Client: How does this 82-residue minibinder sit on its target, a DUF4174 domain-containing protein?

Target: MKKLTILILLMSWPLVSLAKGPNCYTWPMNMTMVWMKNEKIVDIQDLDESKTKIMQLASEKIKKDLYTQIYHFVFYDKNGNSYEVITKSQASYEECSMSDVNKYLISKNQVHQ

Starting design: NQDIYDELLAEFREKQYAKTLAKGGLLSSSEIRKLWLDYKRKVKERLAERGKELSKEDLDRILHDFFMMVMAVADEVKAELQ

Structure prediction before any mutation:
Amino acid sequence: MKKLTILILLMSWPLVSLAKGPNCYTWPMNMTMVWMKNEKIVDIQDLDESKTKIMQLASEKIKKDLYTQIYHFVFYDKNGNSYEVITKSQASYEECSMSDVNKYLISKNQVHQ
Amino acid sequence: NQDIYDELLAEFREKQYAKTLAKGGLLSSSEIRKLWLDYKRKVKERLAERGKELSKEDLDRILHDFFMMVMAVADEVKAELQ
């Protein structure tokens, strides 16, 4: 009974605490696309932007109206290959581009056949 | 307010081309950020003259259009230098 209750509480971790701060995904997303072009990972002409998966992994308030945000992106090219990138940037409600964007290519998966 | 966005984007395309050509390629992230912030500031100034604010929807769209311009200019400069 108590063990089952603890498991249920862990699985129902509140999503509200993860969604605090501004919605600023477009700044790191666009900087990542430029970065991937510059690093010759993939050109935006080859991407299907409509398929891009976006998740905010973290948003931590570090002072009044300033947040450090972590995003997870999965970009897809027109051949079905995927590019997984984690980003870190700082944002406020007034300005999403408070910092440059740190980018980390996590995986590059090619689809064969 | 599309006229404001389009007029300023055309102005910034000329600036971006000149800077990209002088560097011989795509600008750094910090250089692009500075140009974006300047473009956004001028958009906000022009909107304020009309008593308007920049909506979230328009912000996301003009940000994307600005970066598409950055990448298009880089391709044009690459072709010019070939």
């Amino acid at each position: 009974m108590k063990k089952l209750t603890i498991l249920i509480l862990l699985m129902s971790w509140p999503l509200v605490s993860l969604a605090k701060g501004p919605n600023c995904y477009t700044w790191p997303m666009n900087m990542t696309m430029v970065w991937m072009k510059n690093e010759k990972i993939v050109d935006i002409q080859d991407l299907d932007e409509s398929k891009t998966k976006i998740m905010q992994l973290a948003s931590e308030k570090i002072k009044k109206d300033l947040y450090t945000q972590i995003y997870h992106f999965v970009f897809y090219d027109k051949n079905g290959n995927s590019y997984e990138v984690i980003t870190k940037s700082q944002a406020s409600y007034e300005e999403c581009s408070m910092s440059d964007v740190n980018k980390y290519l996590i995986s590059k998966n090619q689809v064969h056949q | 307010n599309q006229d404001i966005y389009d007029e300023l984007l055309a102005e910034f395309r000329e600036k971006q081309y000149a800077k990209t050509l002088a560097k011989g390629g795509l600008l750094s992230s910090s250089e692009i950020r500075k140009l974006w912030l300047d473009y956004k500031r001028k958009v906000k100034e022009r909107l304020a003259e009309r008593g308007k604010e920049l909506s979230k929807e328009d912000l996301d769209r003009i940000l994307h259009d600005f970066f598409m311009m950055v990448m298009a200019v880089a391709d044009e400069v690459k072709a010019e230098l070939q």

Consultant: The structures are modelled and the binding effects predicted from them, with nothing measured. On the binder's second helix, Arg33 and Trp36 lie against target Trp27, and Lys40 pairs with target Glu95. On its third, Leu63, Phe67 and Met71 cover a target surface running from Thr26 to Ile44, while His64 and Asp75 add polar contacts. Each candidate mutates the parent, the best binder so far.

Client: What does leucine 63 to asparagine do?

Consultant: Predicted binding is weaker. Leucine rests against target Thr26 and Trp27, and a polar amide probably suits that spot less well, though the candidate cannot be placed reliably enough to tell.

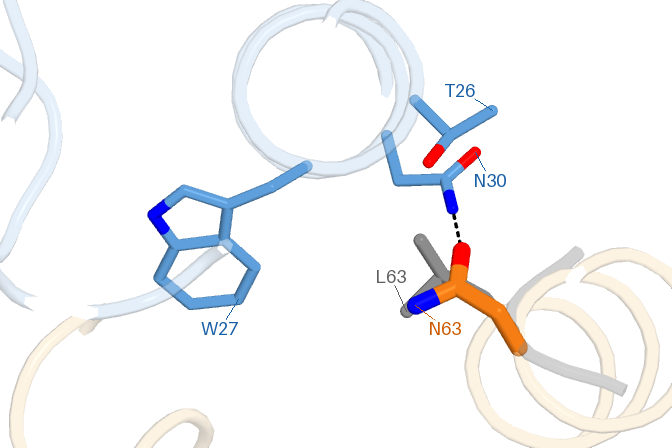
Leucine 63 to asparagine, with the old side chain gray, the new one orange, and target Thr26, Trp27 and Asn30 blue. Each close-up shows one of several predicted models, with close polar atoms joined by dashes; the text counts only contacts that most of the models share.

Client: And methionine 71 to leucine?

Consultant: It is a poorer predicted binder. Methionine fits among target Val34, Lys37 and Ile44, perhaps helped by its flexible, unbranched chain. This candidate's placement is also uncertain, so leucine's contacts are unknown.

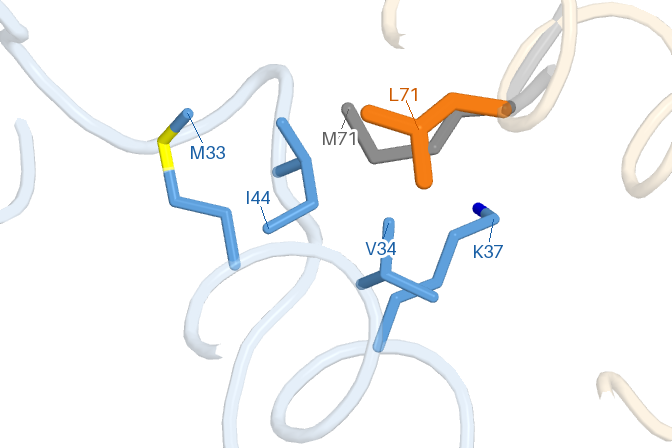
Methionine 71 to leucine, near target Val34, Lys37 and Ile44.

Client: What about leucine 26 to glutamine, in a binder loop?

Consultant: Computed binding goes up sharply, and this becomes the parent. Both side chains touch target Asn38. An amide plausibly suits that polar neighbour better, but the contacts hardly explain so large a gain.

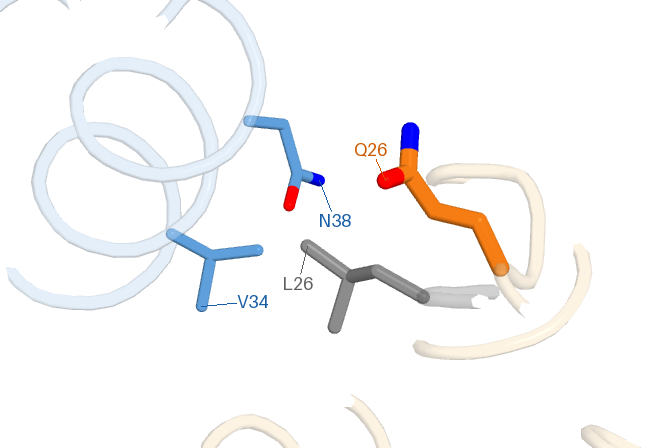
Leucine 26 to glutamine, beside target Val34 and Asn38.

Client: Serine 29 to glutamate, on the second helix?

Consultant: That is expected to enhance affinity, and it is carried forward. Serine touches target Met31 and hydrogen-bonds to target Lys103. Glutamate keeps Met31, forms a salt bridge with Lys103 and bonds to the backbone of target Val101. Its extra reach seems to outweigh lying against the target's similarly charged Asp100.

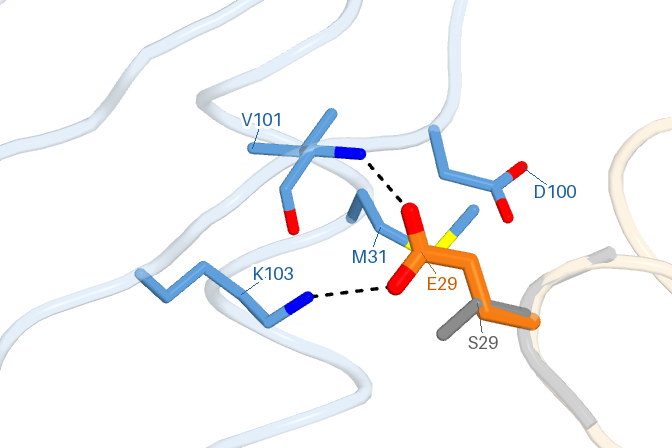
Serine 29 to glutamate, among target Met31, Asp100, Val101 and Lys103.

Client: How does tryptophan 36 to isoleucine fare?

Consultant: Predicted binding is much weaker. Isoleucine still meets target Trp27 but cannot replace the hydrogen bond to target Ser97. Binder Leu63 also loses target Thr26 and Trp27, suggesting that the large ring supports neighbouring contacts.

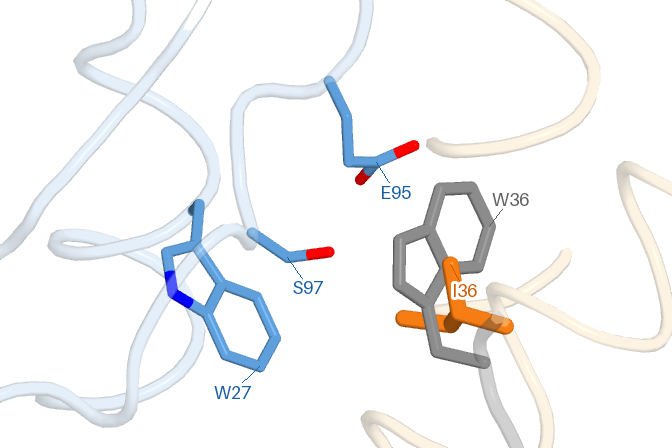
Tryptophan 36 to isoleucine, with target Trp27, Glu95 and Ser97.

Client: Glutamate 29 to aspartate?

Consultant: Computed binding is about the same, so glutamate stays. The shorter acid retains target Met31 and the Lys103 salt bridge but loses the bond to the target's Val101 backbone, which therefore looks dispensable.

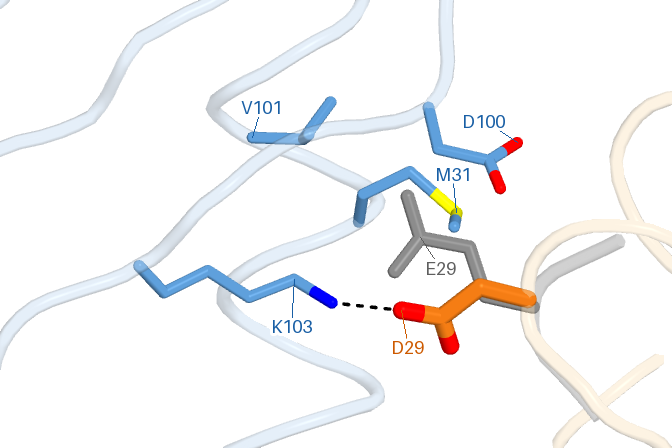
Glutamate 29 to aspartate, with target Met31, Asp100, Val101 and Lys103.

Client: What about leucine 37 to phenylalanine, on the same helix?

Consultant: It is expected to reduce affinity. Leucine touches target Glu95, and phenylalanine reaches target Ser97 as well, while binder Gln26 loses target Asn38. A bulky ring may fit poorly beside the polar target loop, though the contacts give no clear cause.

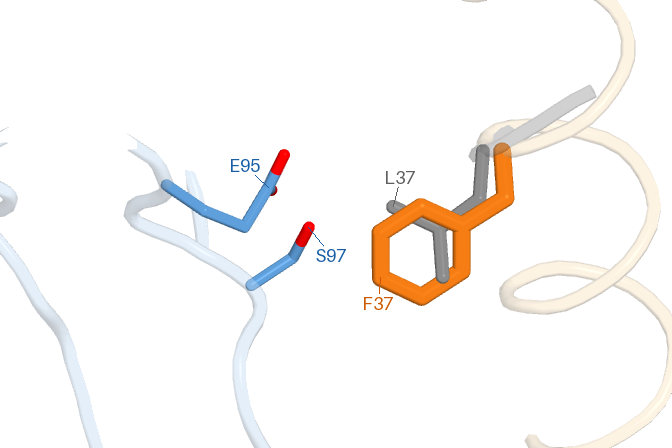
Leucine 37 to phenylalanine, beside target Glu95 and Ser97.

Client: And histidine 64 to asparagine, on the third helix?

Consultant: Predicted binding holds level, and the parent stays. Histidine leans on target Glu49 and hydrogen-bonds to it. Asparagine bonds to target Asn30 instead, which may compensate.

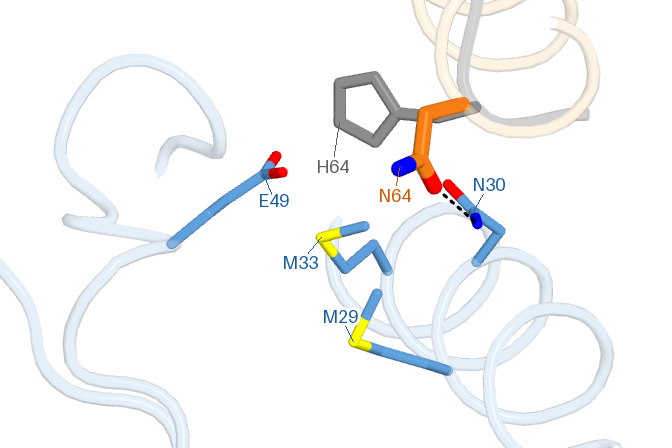
Histidine 64 to asparagine, near target Asn30, Met33 and Glu49.

Client: Tryptophan 36 to valine?

Consultant: This is a far poorer predicted binder. Tryptophan reaches target Trp27 and Ser97, whereas valine makes no lasting contact. As with isoleucine, binder Leu63 loses its partners, so a small branched residue apparently cannot fill this space.

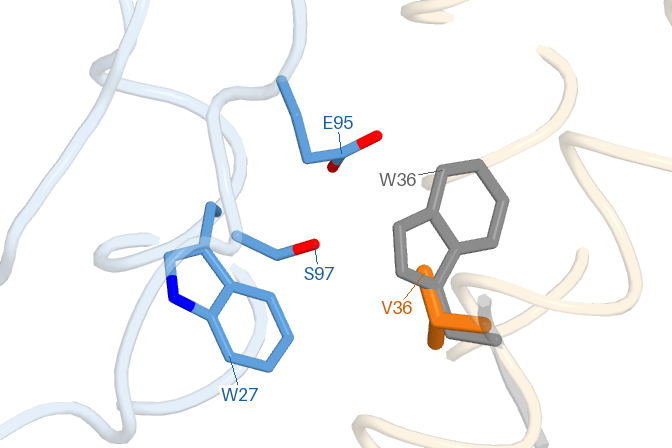
Tryptophan 36 to valine, with target Trp27, Glu95 and Ser97.

Client: What happens with phenylalanine 67 to valine?

Consultant: Predicted binding is stronger, making this the new parent. Phenylalanine spans target Trp27, Asn30, Met31 and Val34, while valine touches only Asn30. Elsewhere, binder Arg33 gains a salt bridge with target Asp100. Less bulk on the third helix may let the binder settle more favorably.

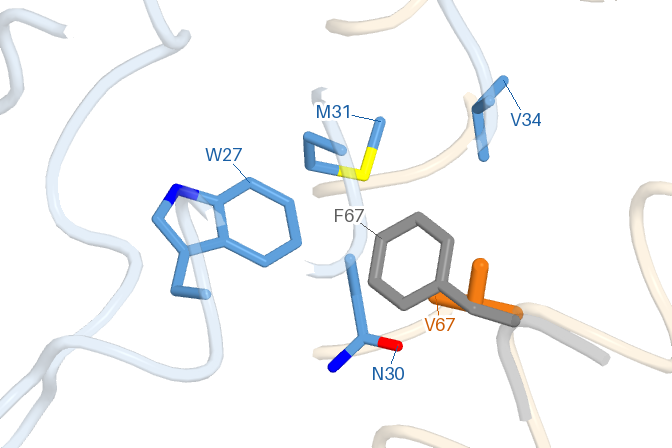
Phenylalanine 67 to valine, with target Trp27, Asn30, Met31 and Val34.

Client: Serine 30 to tryptophan, on the second helix?

Consultant: Computed binding hardly moves, so serine stays. Either residue only grazes target Asp100, and the added ring seems to find no useful surface.

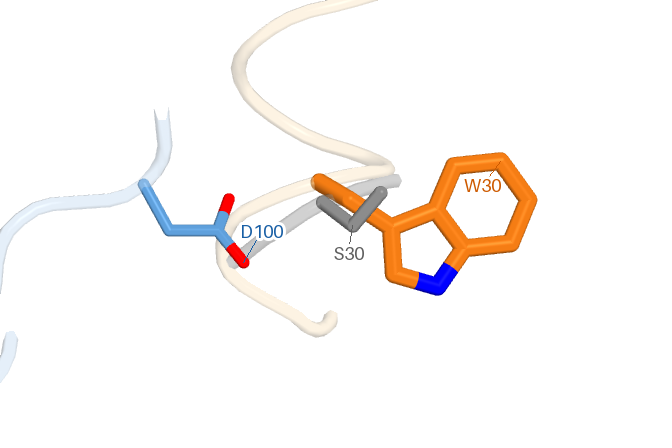
Serine 30 to tryptophan, near target Asp100.

Client: And glutamate 29 to glutamine?

Consultant: It is a comparable predicted binder and is not kept. The neutral amide still bonds to the target's Val101 backbone and replaces the Lys103 salt bridge with a hydrogen bond, suggesting that the charge is optional.

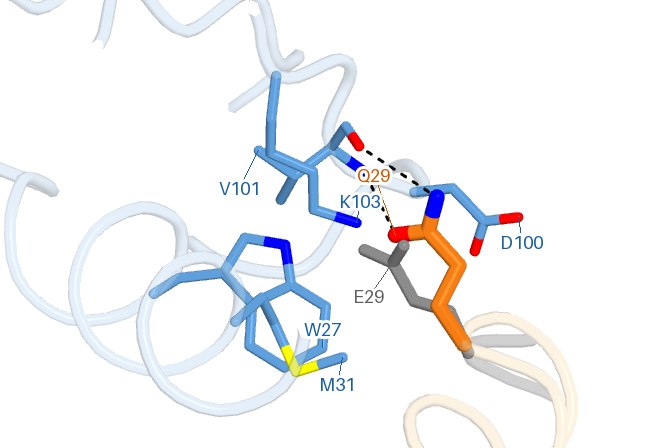
Glutamate 29 to glutamine, with target Met31, Asp100, Val101 and Lys103.

Client: How about histidine 64 to glutamine?

Consultant: Computed binding goes down steeply. Glutamine preserves the hydrogen bond to target Glu49 but not the ring's close fit against it, and binder Ile32 loses target Met31. Since asparagine is tolerated without a ring, the contacts leave the size of this loss unexplained.

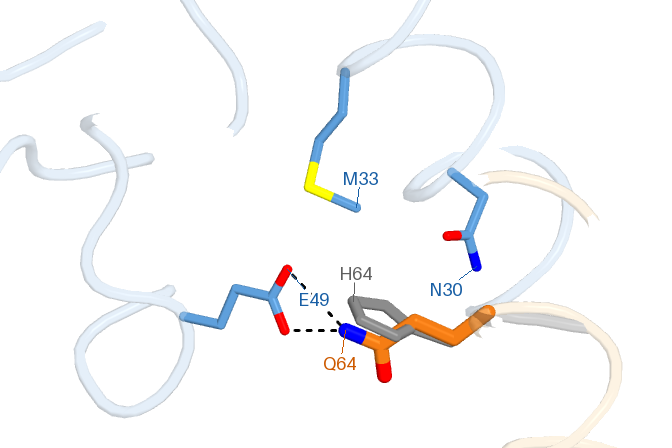
Histidine 64 to glutamine, near target Asn30, Met33 and Glu49.

Client: Isoleucine 32 to valine, on the second helix?

Consultant: Expected affinity is much the same, and isoleucine remains. Both touch target Met31, so the extra carbon appears to add little to this hydrophobic contact.

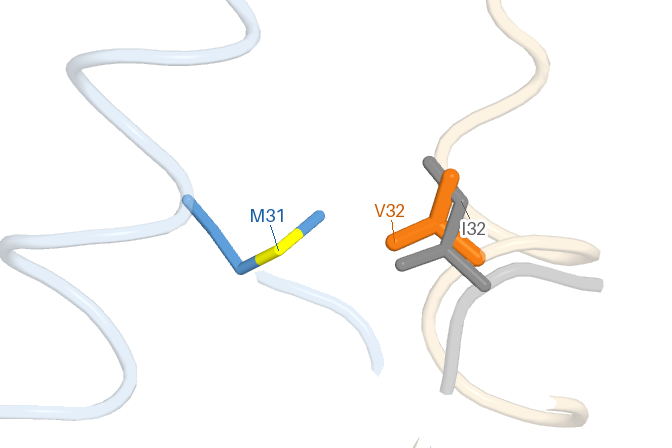
Isoleucine 32 to valine, beside target Met31.

Client: What does glutamate 29 to methionine do?

Consultant: Predicted binding stays about level, leaving the parent in place. Methionine gives up the polar bonds to target Val101 and Lys103 and lies against target Met31, Val34 and Trp35. Hydrophobic contact plausibly makes up the difference.

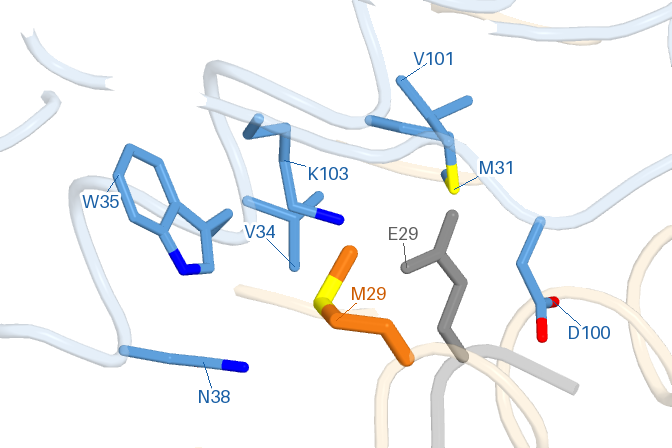
Glutamate 29 to methionine, with target Met31, Val34, Trp35 and Lys103.

Client: Glutamine 26 to lysine?

Consultant: There is little change in computed binding, so glutamine is retained. In this parent it only brushes target Asn38, and lysine has no consistent partner. The earlier gain may reflect replacing leucine with something polar more than any particular contact.

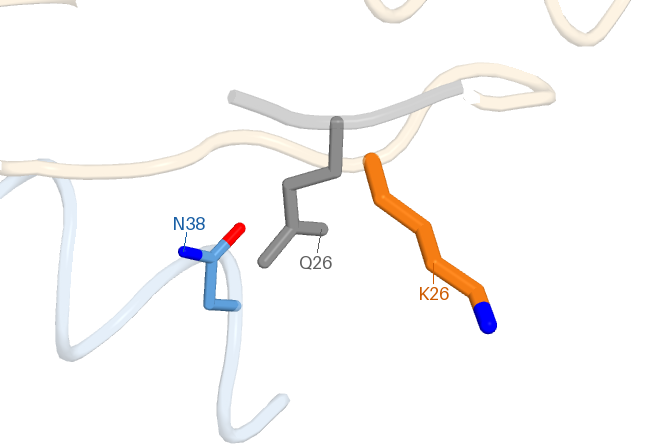
Glutamine 26 to lysine, near target Asn38.

Client: And glutamate 29 to phenylalanine?

Consultant: It is about as good a predicted binder as the parent, which stays. The ring trades glutamate's contacts, including the salt bridge to target Lys103, for target Val34 and Trp35. That nonpolar patch seems an equally useful partner.

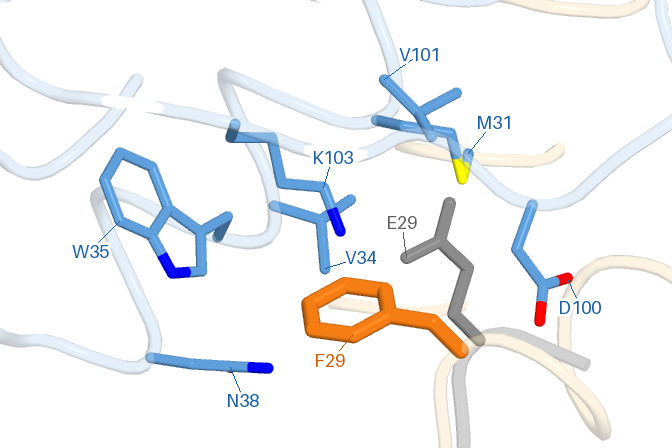
Glutamate 29 to phenylalanine, with target Met31, Val34, Trp35 and Lys103.

Client: Which design comes out best overall?

Consultant: The one combining leucine 26 to glutamine, serine 29 to glutamate and phenylalanine 67 to valine. Its predicted binding is far stronger than the starting design's, and its interface is modelled with confidence.

Final design: NQDIYDELLAEFREKQYAKTLAKGGQLSESEIRKLWLDYKRKVKERLAERGKELSKEDLDRILHDFVMMVMAVADEVKAELQ

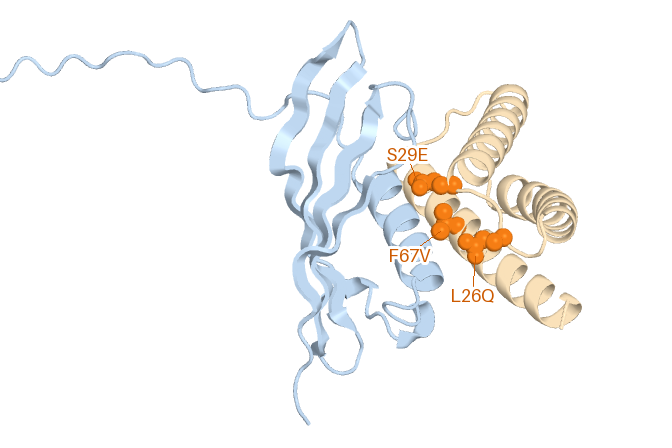
The final complex, with the target pale blue, the binder pale orange and side chains that differ from the start as orange spheres.

Client: So what does this target want from a binder?

Consultant: The predictions favor a hydrophobic core of binder Trp36 and Leu63 against target Trp27, with binder Met71 reaching target Val34 and Ile44. Around it, binder Arg33, Lys40 and Asp75 pair with target Asp100, Glu95 and Lys37 respectively, although no mutation tests those pairs directly.

On the binder, they also favor a polar residue at 26, valine over phenylalanine at 67, and something larger than serine at 29, where acidic, amide and hydrophobic side chains do similarly well. Position 64 takes histidine or asparagine. They argue against small branched residues at 36, phenylalanine at 37, asparagine at 63, glutamine at 64 and leucine at 71.